# What a Phage Tail Terminator Protein Asks of a Small Binder

The target is a phage tail terminator protein from Microbacterium, or possibly one domain of it. The binder is a 68-residue minibinder, and it covers a surface where the side of a target helix meets two loops. Much of that surface is greasy, but one loop carries a pair of arginines.

Target sequence: MNDDQLTDRLCELLGLVPTFVWETDPDAVIPPGSVEIFYGAIPPEADRAIGVRVYGISSDNENTVRGRRAQLRTRGRRGSKNDADQIASTARTFLTGIVRRNGISSITDPSFSLLGDDGNGRQERTDNFTVILDNLEAFS

Starting binder sequence: DVLDEPAQARDEDEALAAAGMVYVLYVQGRVSGEDVYRVFERLLERGFDLSERMPPAWRVYEEERARR

Folding the sequences together gives this model.
Amino acid sequence: MNDDQLTDRLCELLGLVPTFVWETDPDAVIPPGSVEIFYGAIPPEADRAIGVRVYGISSDNENTVRGRRAQLRTRGRRGSKNDADQIASTARTFLTGIVRRNGISSITDPSFSLLGDDGNGRQERTDNFTVILDNLEAFS
Amino acid sequence: DVLDEPAQARDEDEALAAAGMVYVLYVQGRVSGEDVYRVFERLLERGFDLSERMPPAWRVYEEERARR
Repeated sequence: MNDDQLTDRLCELLGLVPTFVWETDPDAVIPPGSVEIFYGAIPPEADRAIGVRVYGISSDNENTVRGRRAQLRTRGRRGSKNDADQIASTARTFLTGIVRRNGISSITDPSFSLLGDDGNGRQERTDNFTVILDNLEAFS
Repeated sequence: DVLDEPAQARDEDEALAAAGMVYVLYVQGRVSGEDVYRVFERLLERGFDLSERMPPAWRVYEEERARR
């Protein structure tokens, strides 16, 4: 599984969360109050959002064949001090609670960094994970 | 209501969403283990067994089942 394919699968998994929306149709109407899921960067106009990036192979040599590094960048709604933390907690708990789904064996080793206010009253943070691929997916 | 949606699950993705969300709410302290129990019972009634897909949520369900 290539990095772009894994990024797509992570976006699809996050889109299972009821208030999270993974929508690829640019004409689709996004319900108010949704958390929008983006491949890569979060656009400036999106408030409640998660941007997904796959950025490396696990540095642990025991996991280099199956292990990948992924990052969620989370942005909260304007004026809220804790919305980004709540969104990230939901995403982390959901992803780490699932095993053996769509070519992913597990998602483990959560860590995070707080990025603070983006200058527009929106808190941001990154949450990083190790993604362990199923054996067959690691070689494709 | 997230606790009523499992009766509507049409496929494994919807079942996973329901089970995952009740577990998230449980970890956040917003619902009880009884709520996890009820969601998993309803999913099993519809033929969705997520014990192999959601080990930590299934453990909560098993603990609640044992208390009955």

In the starting model, the binder's helix 2 does most of the work. L16 packs on the target's R101, D13 forms a salt bridge with that same arginine, and Y23, V24 and V27 line up along the target's T90, T93 and F94. A binder loop and the start of helix 4 cover the target's G97, V99 and R100.

No laboratory measurements stand behind this post: the structures and the effects on binding are all computed predictions. Each design below is compared with the best design so far.

## 1. L16F + E52H

The first swap enlarges L16, on helix 2, which packs on the target's R101. The second changes loop residue E52, whose backbone hydrogen-bonds to the target's R100. Is the L16F + E52H variant predicted to strengthen or weaken binding to the target?

Result: Predicted to weaken it, so the start stays the best design so far. F16 reaches the target's I98 as well as R101, and H52 keeps the backbone bond. One possible reason is that H52 gives up a negative charge near the target's arginines.

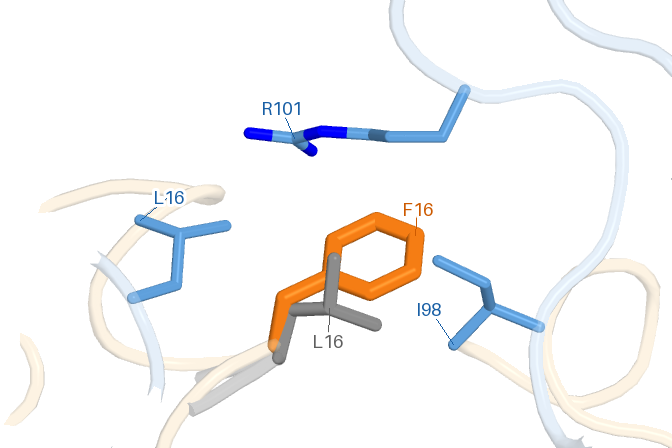
Close-up of L16F, with the old side chain in gray, the new one in orange and the target's L16, I98 and R101 in blue. In every panel, a dashed line is a polar contact in that particular model; only those that persist from model to model count as bonds in the text.

## 2. L16F + M54V

L16F returns, now beside a trim of loop residue M54, which only grazes the target's G97 and I98. Rate L16F + M54V: helps, hurts, or neutral?

Result: Helps, by prediction, and this becomes the best design so far. F16 packs on the target's L16, I98 and R101, and the binder's M21 gains V17 and F94. The binder's E12 loses its salt bridge with R101. The broad aromatic ring probably suits this greasy patch, though V54 may share the credit.

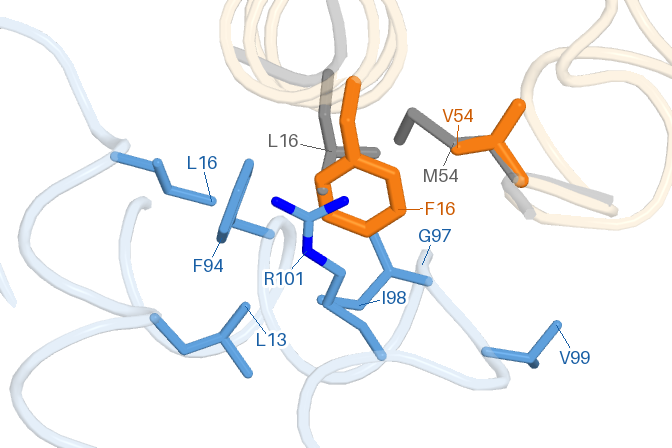
Close-up of L16F and M54V with the target's L13, L16, F94, G97, I98, V99 and R101.

## 3. A17R + R53T

A17, on helix 2, packs on the target's L16. Loop residue R53 shares a backbone-to-backbone bond with the target's V99, and its side chain bonds to the backbone of R100, but it sits close to the like charge of R101. After A17R + R53T, does the binder bind the target more or less avidly?

Result: Far less avidly, it seems, and the swaps are dropped. The model no longer settles on a trustworthy pose, so the contacts cannot say which swap is at fault.

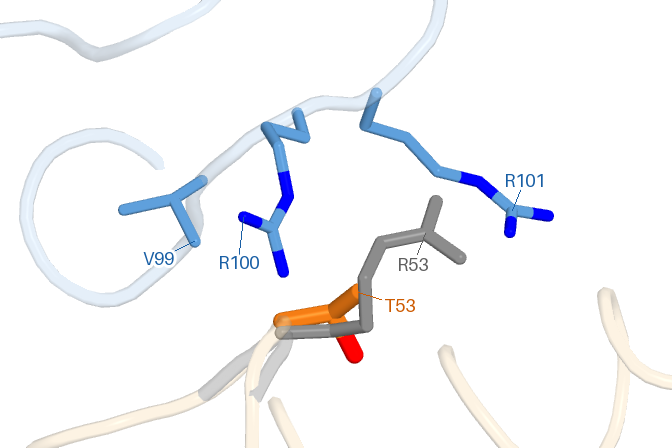
Close-up of R53T with the target's V99, R100 and R101.

## 4. F16Y + P55E

F16 fills the patch formed by the target's L16, I98 and R101. P55, at the start of helix 4, packs on the target's V99. Is the F16Y + P55E variant predicted to strengthen or weaken binding to the target?

Result: Predicted to weaken it, by a wide margin; the best design so far is unchanged. Y16 gains a hydrogen bond to the backbone of V99 but loses L16, while E55 hardly meets V99. Putting polar or charged groups against greasy neighbors is a likely cost, shared in unknown proportion.

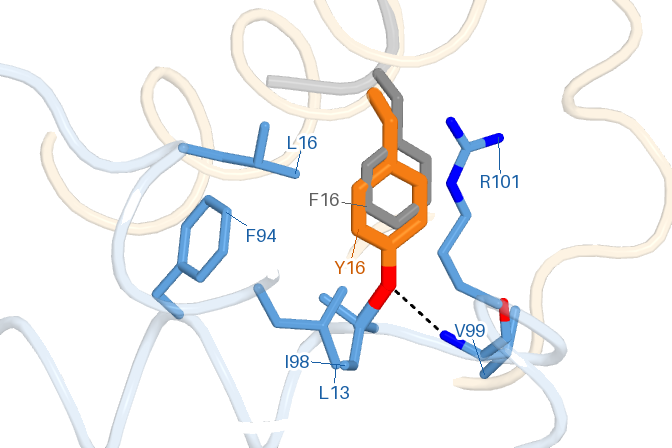
Close-up of F16Y with the target's L13, L16, F94, I98, V99 and R101.

## 5. A17R

Here A17R is tried alone, with R53 left in place. The small A17 packs on the target's L16. Rate A17R: helps, hurts, or neutral?

Result: Hurts, and badly, by prediction, so A17 stays. R17 still packs on L16 and no other contact change stands out, so the contacts do not explain the size of the drop. Perhaps this design has little room for a long, charged side chain here.

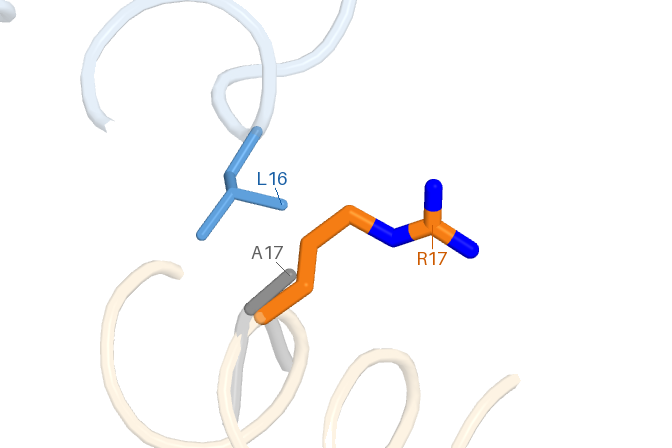
Close-up of A17R with the target's L16.

## 6. Y23E + R53E

Y23, on helix 2, packs on the target's T93. R53 keeps its bonds to V99 and R100, with R101's like charge nearby. After Y23E + R53E, does the binder bind the target more or less avidly?

Result: Far less avidly, it seems, and neither swap is kept. The modelled pose is no longer reliable. Replacing an aromatic ring with a charged chain at position 23 is a plausible cause, but the two swaps are not separated.

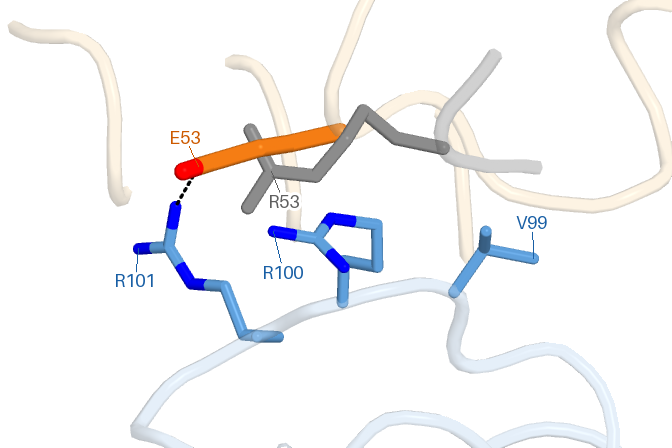
Close-up of R53E with the target's V99, R100 and R101.

## 7. E5W + G20A + R53T

E5, on helix 1, has no steady contact with the target. G20, on helix 2, only brushes the target's F94 and I98. R53 is as before, bonded to the loop but near R101. Is the E5W + G20A + R53T variant predicted to strengthen or weaken binding to the target?

Result: Predicted to strengthen it, and all three swaps carry forward. W5 packs on the target's P18, A20 packs on F94, and T53 keeps the backbone bond to V99. The binder's E12 regains its salt bridge with R101, while A17 loses its packing on L16. Added greasy contact and less repulsion between like charges could both help; the trio can't be split.

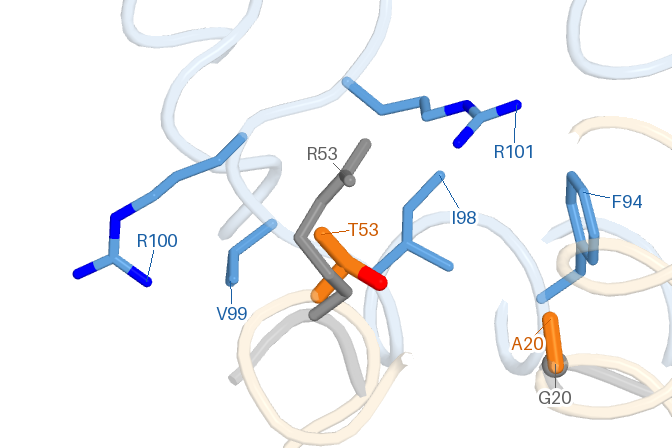
Close-up of R53T and G20A with the target's F94, I98, V99, R100 and R101.

## 8. A17R

The same swap meets a changed background, which now holds W5, A20 and T53. A17 by this point only grazes the target's L16. Rate A17R: helps, hurts, or neutral?

Result: Helps, by prediction, and R17 joins the best design so far. Its side chain bonds to the backbone of the target's L16 and packs on that residue, though the binder's V24 loses T90. The new hydrogen bond is a likely reason, and the reversal suggests that this position depends on its surroundings.

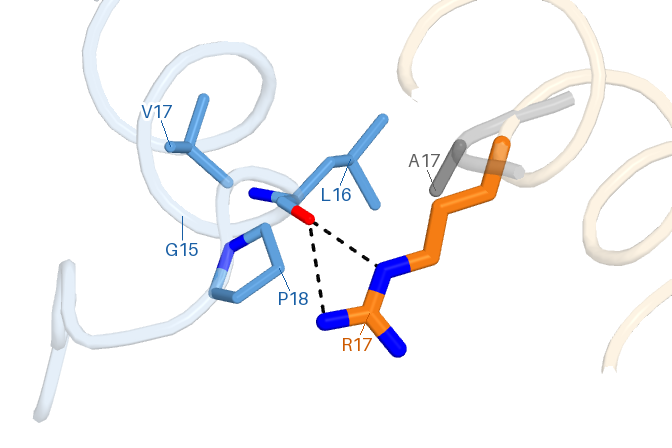
Close-up of A17R with the target's G15, L16, V17 and P18.

## 9. E52D + T53I

Both swaps fall in the binder's loop. E52 now just grazes the target's V99, and T53 holds V99 through a backbone-to-backbone bond. After E52D + T53I, does the binder bind the target more or less avidly?

Result: Far less avidly, it seems; E52 and T53 stay. No dependable pose emerges. Since T53's bond runs through its backbone, losing the threonine side chain doesn't plainly account for the fall.

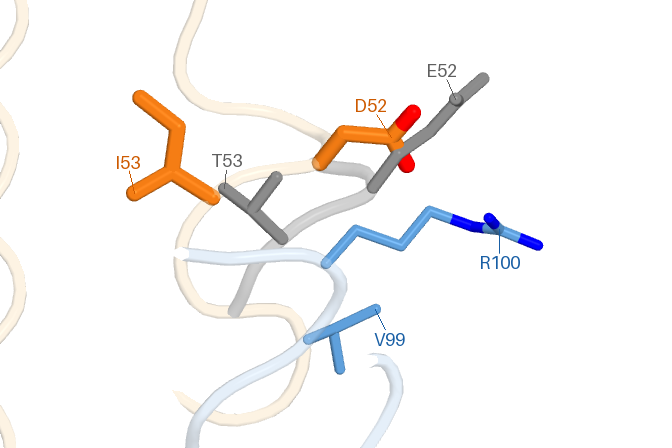
Close-up of T53I and E52D with the target's V99 and R100.

## 10. D13E + E52A + P56A

D13, on helix 2, forms a salt bridge with the target's R101. E52 grazes V99, and P56, on helix 4, packs on G97. Is the D13E + E52A + P56A variant predicted to strengthen or weaken binding to the target?

Result: Predicted to weaken it, by a wide margin, so nothing changes in the best design so far. E13 packs on the target's L16 but loses the salt bridge, and A56 scarcely meets G97. The lost charge pairing may matter, alongside the thinner packing.

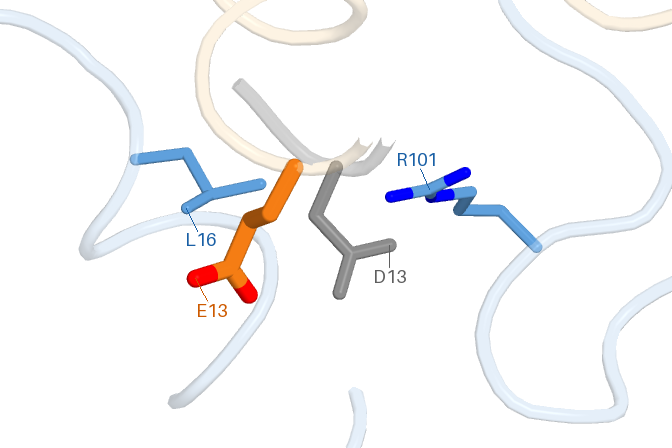
Close-up of D13E with the target's L16 and R101.

## 11. R17Q + T53E

R17 bonds to the backbone of the target's L16 and packs on it. T53 holds V99, backbone to backbone. Rate R17Q + T53E: helps, hurts, or neutral?

Result: Hurts, by prediction, and both are set aside. Q17 keeps the hydrogen bond but not the packing. E53 keeps its backbone bond and adds a salt bridge with the target's R101. The shorter side chain at 17 may cost more than the new charge pair returns.

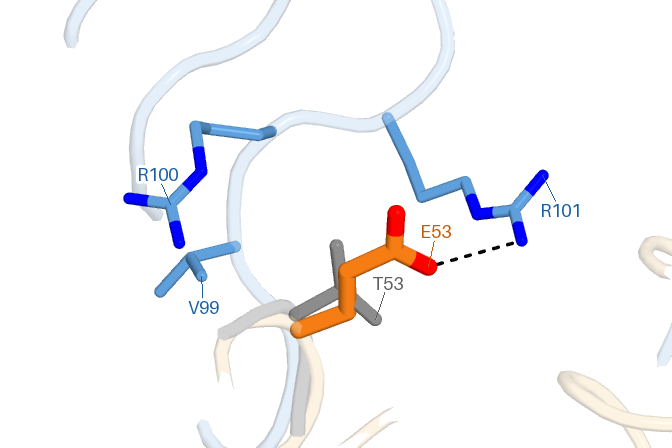
Close-up of T53E with the target's V99, R100 and R101.

## 12. D13Q + R17W + V24T

Three helix 2 residues change together: D13, paired with the target's R101; R17, on L16; and V24, which packs on T93 and F94. After D13Q + R17W + V24T, does the binder bind the target more or less avidly?

Result: Far less avidly, it seems, and the trio is rejected. The model offers no firm pose. Q13 cannot supply the negative charge that pairs with R101, which may be part of the loss.

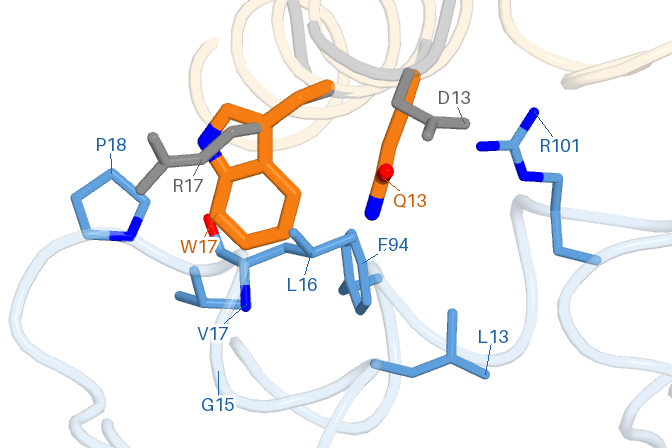
Close-up of R17W and D13Q, the variant laid onto the earlier design's pose, with the target's L13, G15, L16, V17, P18, F94 and R101.

## 13. F16M

A single swap replaces the ring of F16, which packs on the target's L16, I98 and R101, with a flexible greasy chain. Is the F16M variant predicted to strengthen or weaken binding to the target?

Result: Predicted to weaken it, by a wide margin; F16 stays. M16 still packs on I98 and R101 but loses L16. Elsewhere E52 gains a salt bridge with the target's R100, and V54 packs on G97. Those gains evidently don't compensate in the prediction, perhaps because the patch favors an aromatic ring.

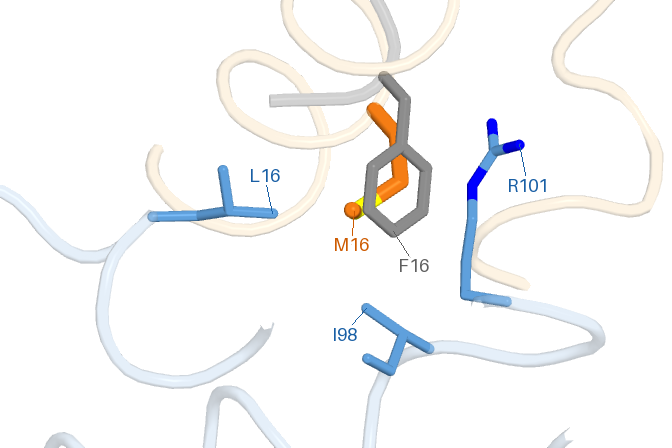
Close-up of F16M with the target's L16, I98 and R101.

## 14. F16Y + E52A

Tyrosine returns at position 16, keeping the ring but adding a hydroxyl, while E52 loses its charged side chain beside the target's V99. Rate F16Y + E52A: helps, hurts, or neutral?

Result: Hurts, and badly, by prediction; both originals remain. The pose is uncertain, so contacts offer little guidance. The added polar group may be unwelcome in a greasy patch.

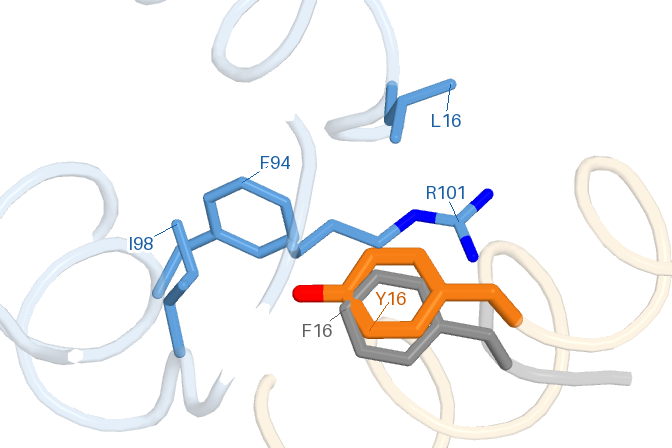
Close-up of F16Y with the target's L16, F94, I98 and R101.

## 15. M21D + E52L + P55A

M21, on helix 2, packs on the target's V17, P18 and F94. E52 grazes V99, and P55 packs on it. After M21D + E52L + P55A, does the binder bind the target more or less avidly?

Result: Far less avidly, it seems, and all three are dropped. The modelled interface is not dependable. A negative charge facing three greasy residues is a likely contributor.

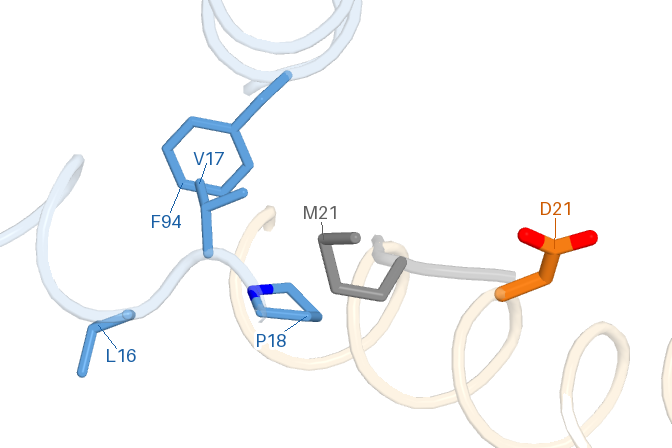
Close-up of M21D with the target's L16, V17, P18 and F94.

## 16. F16R + R17H + V27M

All three sit on helix 2: F16 in its greasy patch, R17 on the target's L16, and V27 against T93. Is the F16R + R17H + V27M variant predicted to strengthen or weaken binding to the target?

Result: Predicted to weaken it, by a wide margin, so the swaps go no further. The binder shifts to a different pose: R16 packs on the target's T19, H17 bonds to R48 and D83 and packs on Q86 and I87, and M27 packs on F94. R16 would bring positive charge toward R101 in the old pose, which may disfavor it.

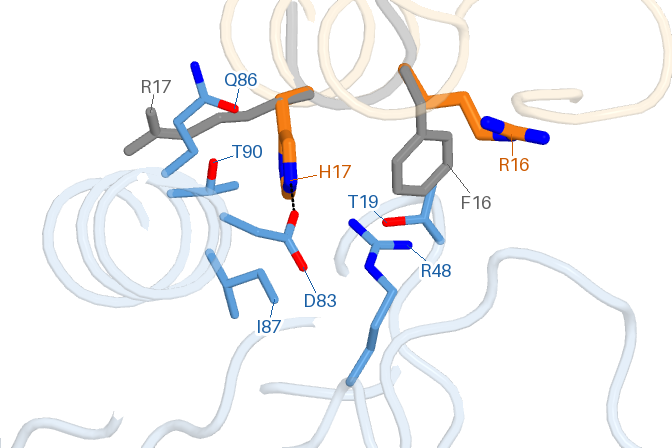
Close-up of R17H and F16R, the old binder laid onto the new pose, with the target's T19, R48, D83, Q86, I87 and T90.

## 17. R17M + M21R

This pair moves the positive charge along helix 2, from the residue on the target's L16 to the one packed on V17, P18 and F94. Rate R17M + M21R: helps, hurts, or neutral?

Result: Hurts, and badly, by prediction; R17 and M21 stay. No clear pose survives. M17 cannot replace arginine's hydrogen bond, and R21 puts charge among greasy neighbors, so either could contribute.

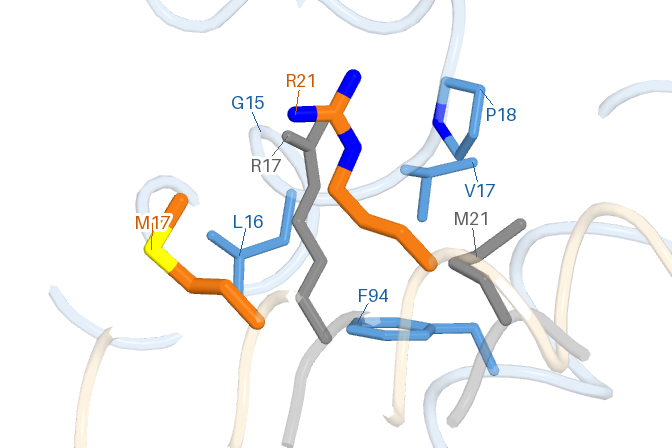
Close-up of M21R and R17M with the target's G15, L16, V17, P18 and F94.

## 18. W5L + V27I

W5, on helix 1, packs on the target's P18, and V27, on helix 2, packs on T93. Both replacements are still greasy. After W5L + V27I, does the binder bind the target more or less avidly?

Result: Far less avidly, it seems, and neither is adopted. The predicted pose loses its certainty. Leucine lacks tryptophan's broad ring, which may weaken the hold on P18, but V27I could matter too.

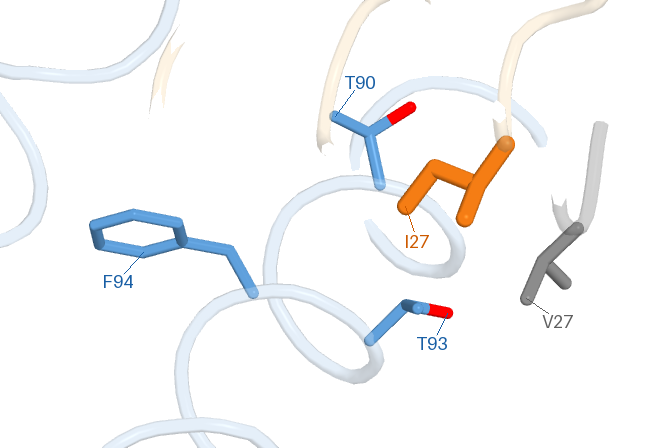
Close-up of V27I with the target's T90, T93 and F94.

## 19. P55I

P55 opens helix 4 and packs on the target's V99. The swap keeps a greasy side chain but removes proline's rigid ring. Is the P55I variant predicted to strengthen or weaken binding to the target?

Result: Predicted to weaken it, by a wide margin; P55 stays. The model gives no reliable pose. Because isoleucine is also greasy, the loss may reflect proline's rigidity more than its greasiness.

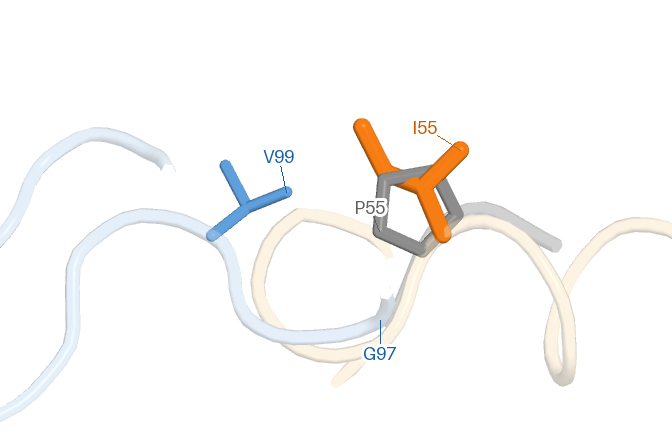
Close-up of P55I with the target's G97 and V99.

## The final design

The overall best is the design reached with A17R in trial 8. It carries E5W, L16F, A17R, G20A, R53T and M54V, and is predicted to bind far better than the start, with a confident modelled interface.

Final binder sequence: DVLDWPAQARDEDEAFRAAAMVYVLYVQGRVSGEDVYRVFERLLERGFDLSETVPPAWRVYEEERARR

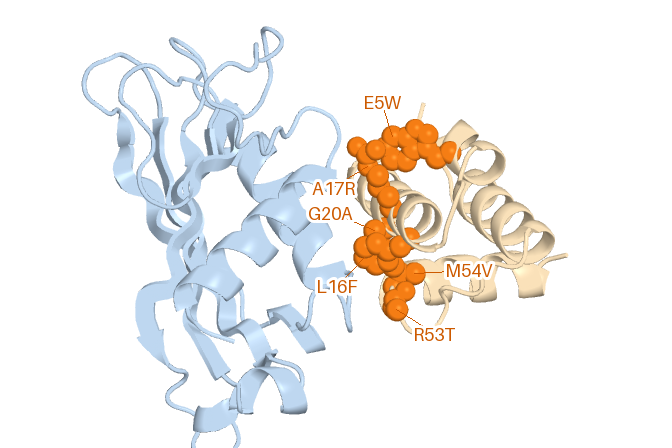
The whole final complex, with the target in pale blue, the binder in pale orange and the side chains that differ from the start as orange spheres.

## What this target wants from a binder

The predictions favor a greasy helix 2 with charge only at its edges. At position 16 they favor phenylalanine: methionine alone falls far behind, and tyrosine and arginine do so in company. Position 21 appears to want a greasy chain against the target's V17, P18 and F94, since both charged replacements sit in failing combinations. Y23, V24 and V27 are best left alone along T93 and F94, though no swap there was tested singly.

Near the target's arginines, an aspartate at 13 is favored for its salt bridge with R101. Arginine at 17 is favored only in the later background; alone in the earlier one, it is predicted to hurt badly.

At the other contacts, W5 on P18 and A20 on F94 arrive in a favorable trio with T53, whose backbone holds V99. Proline at 55 looks important, as isoleucine alone is costly. P56 and E52 are safer kept, on less certain evidence. What to avoid, then, is charge in the greasy patch, positive charge crowding R101, and the assumption that a swap will behave the same in every background.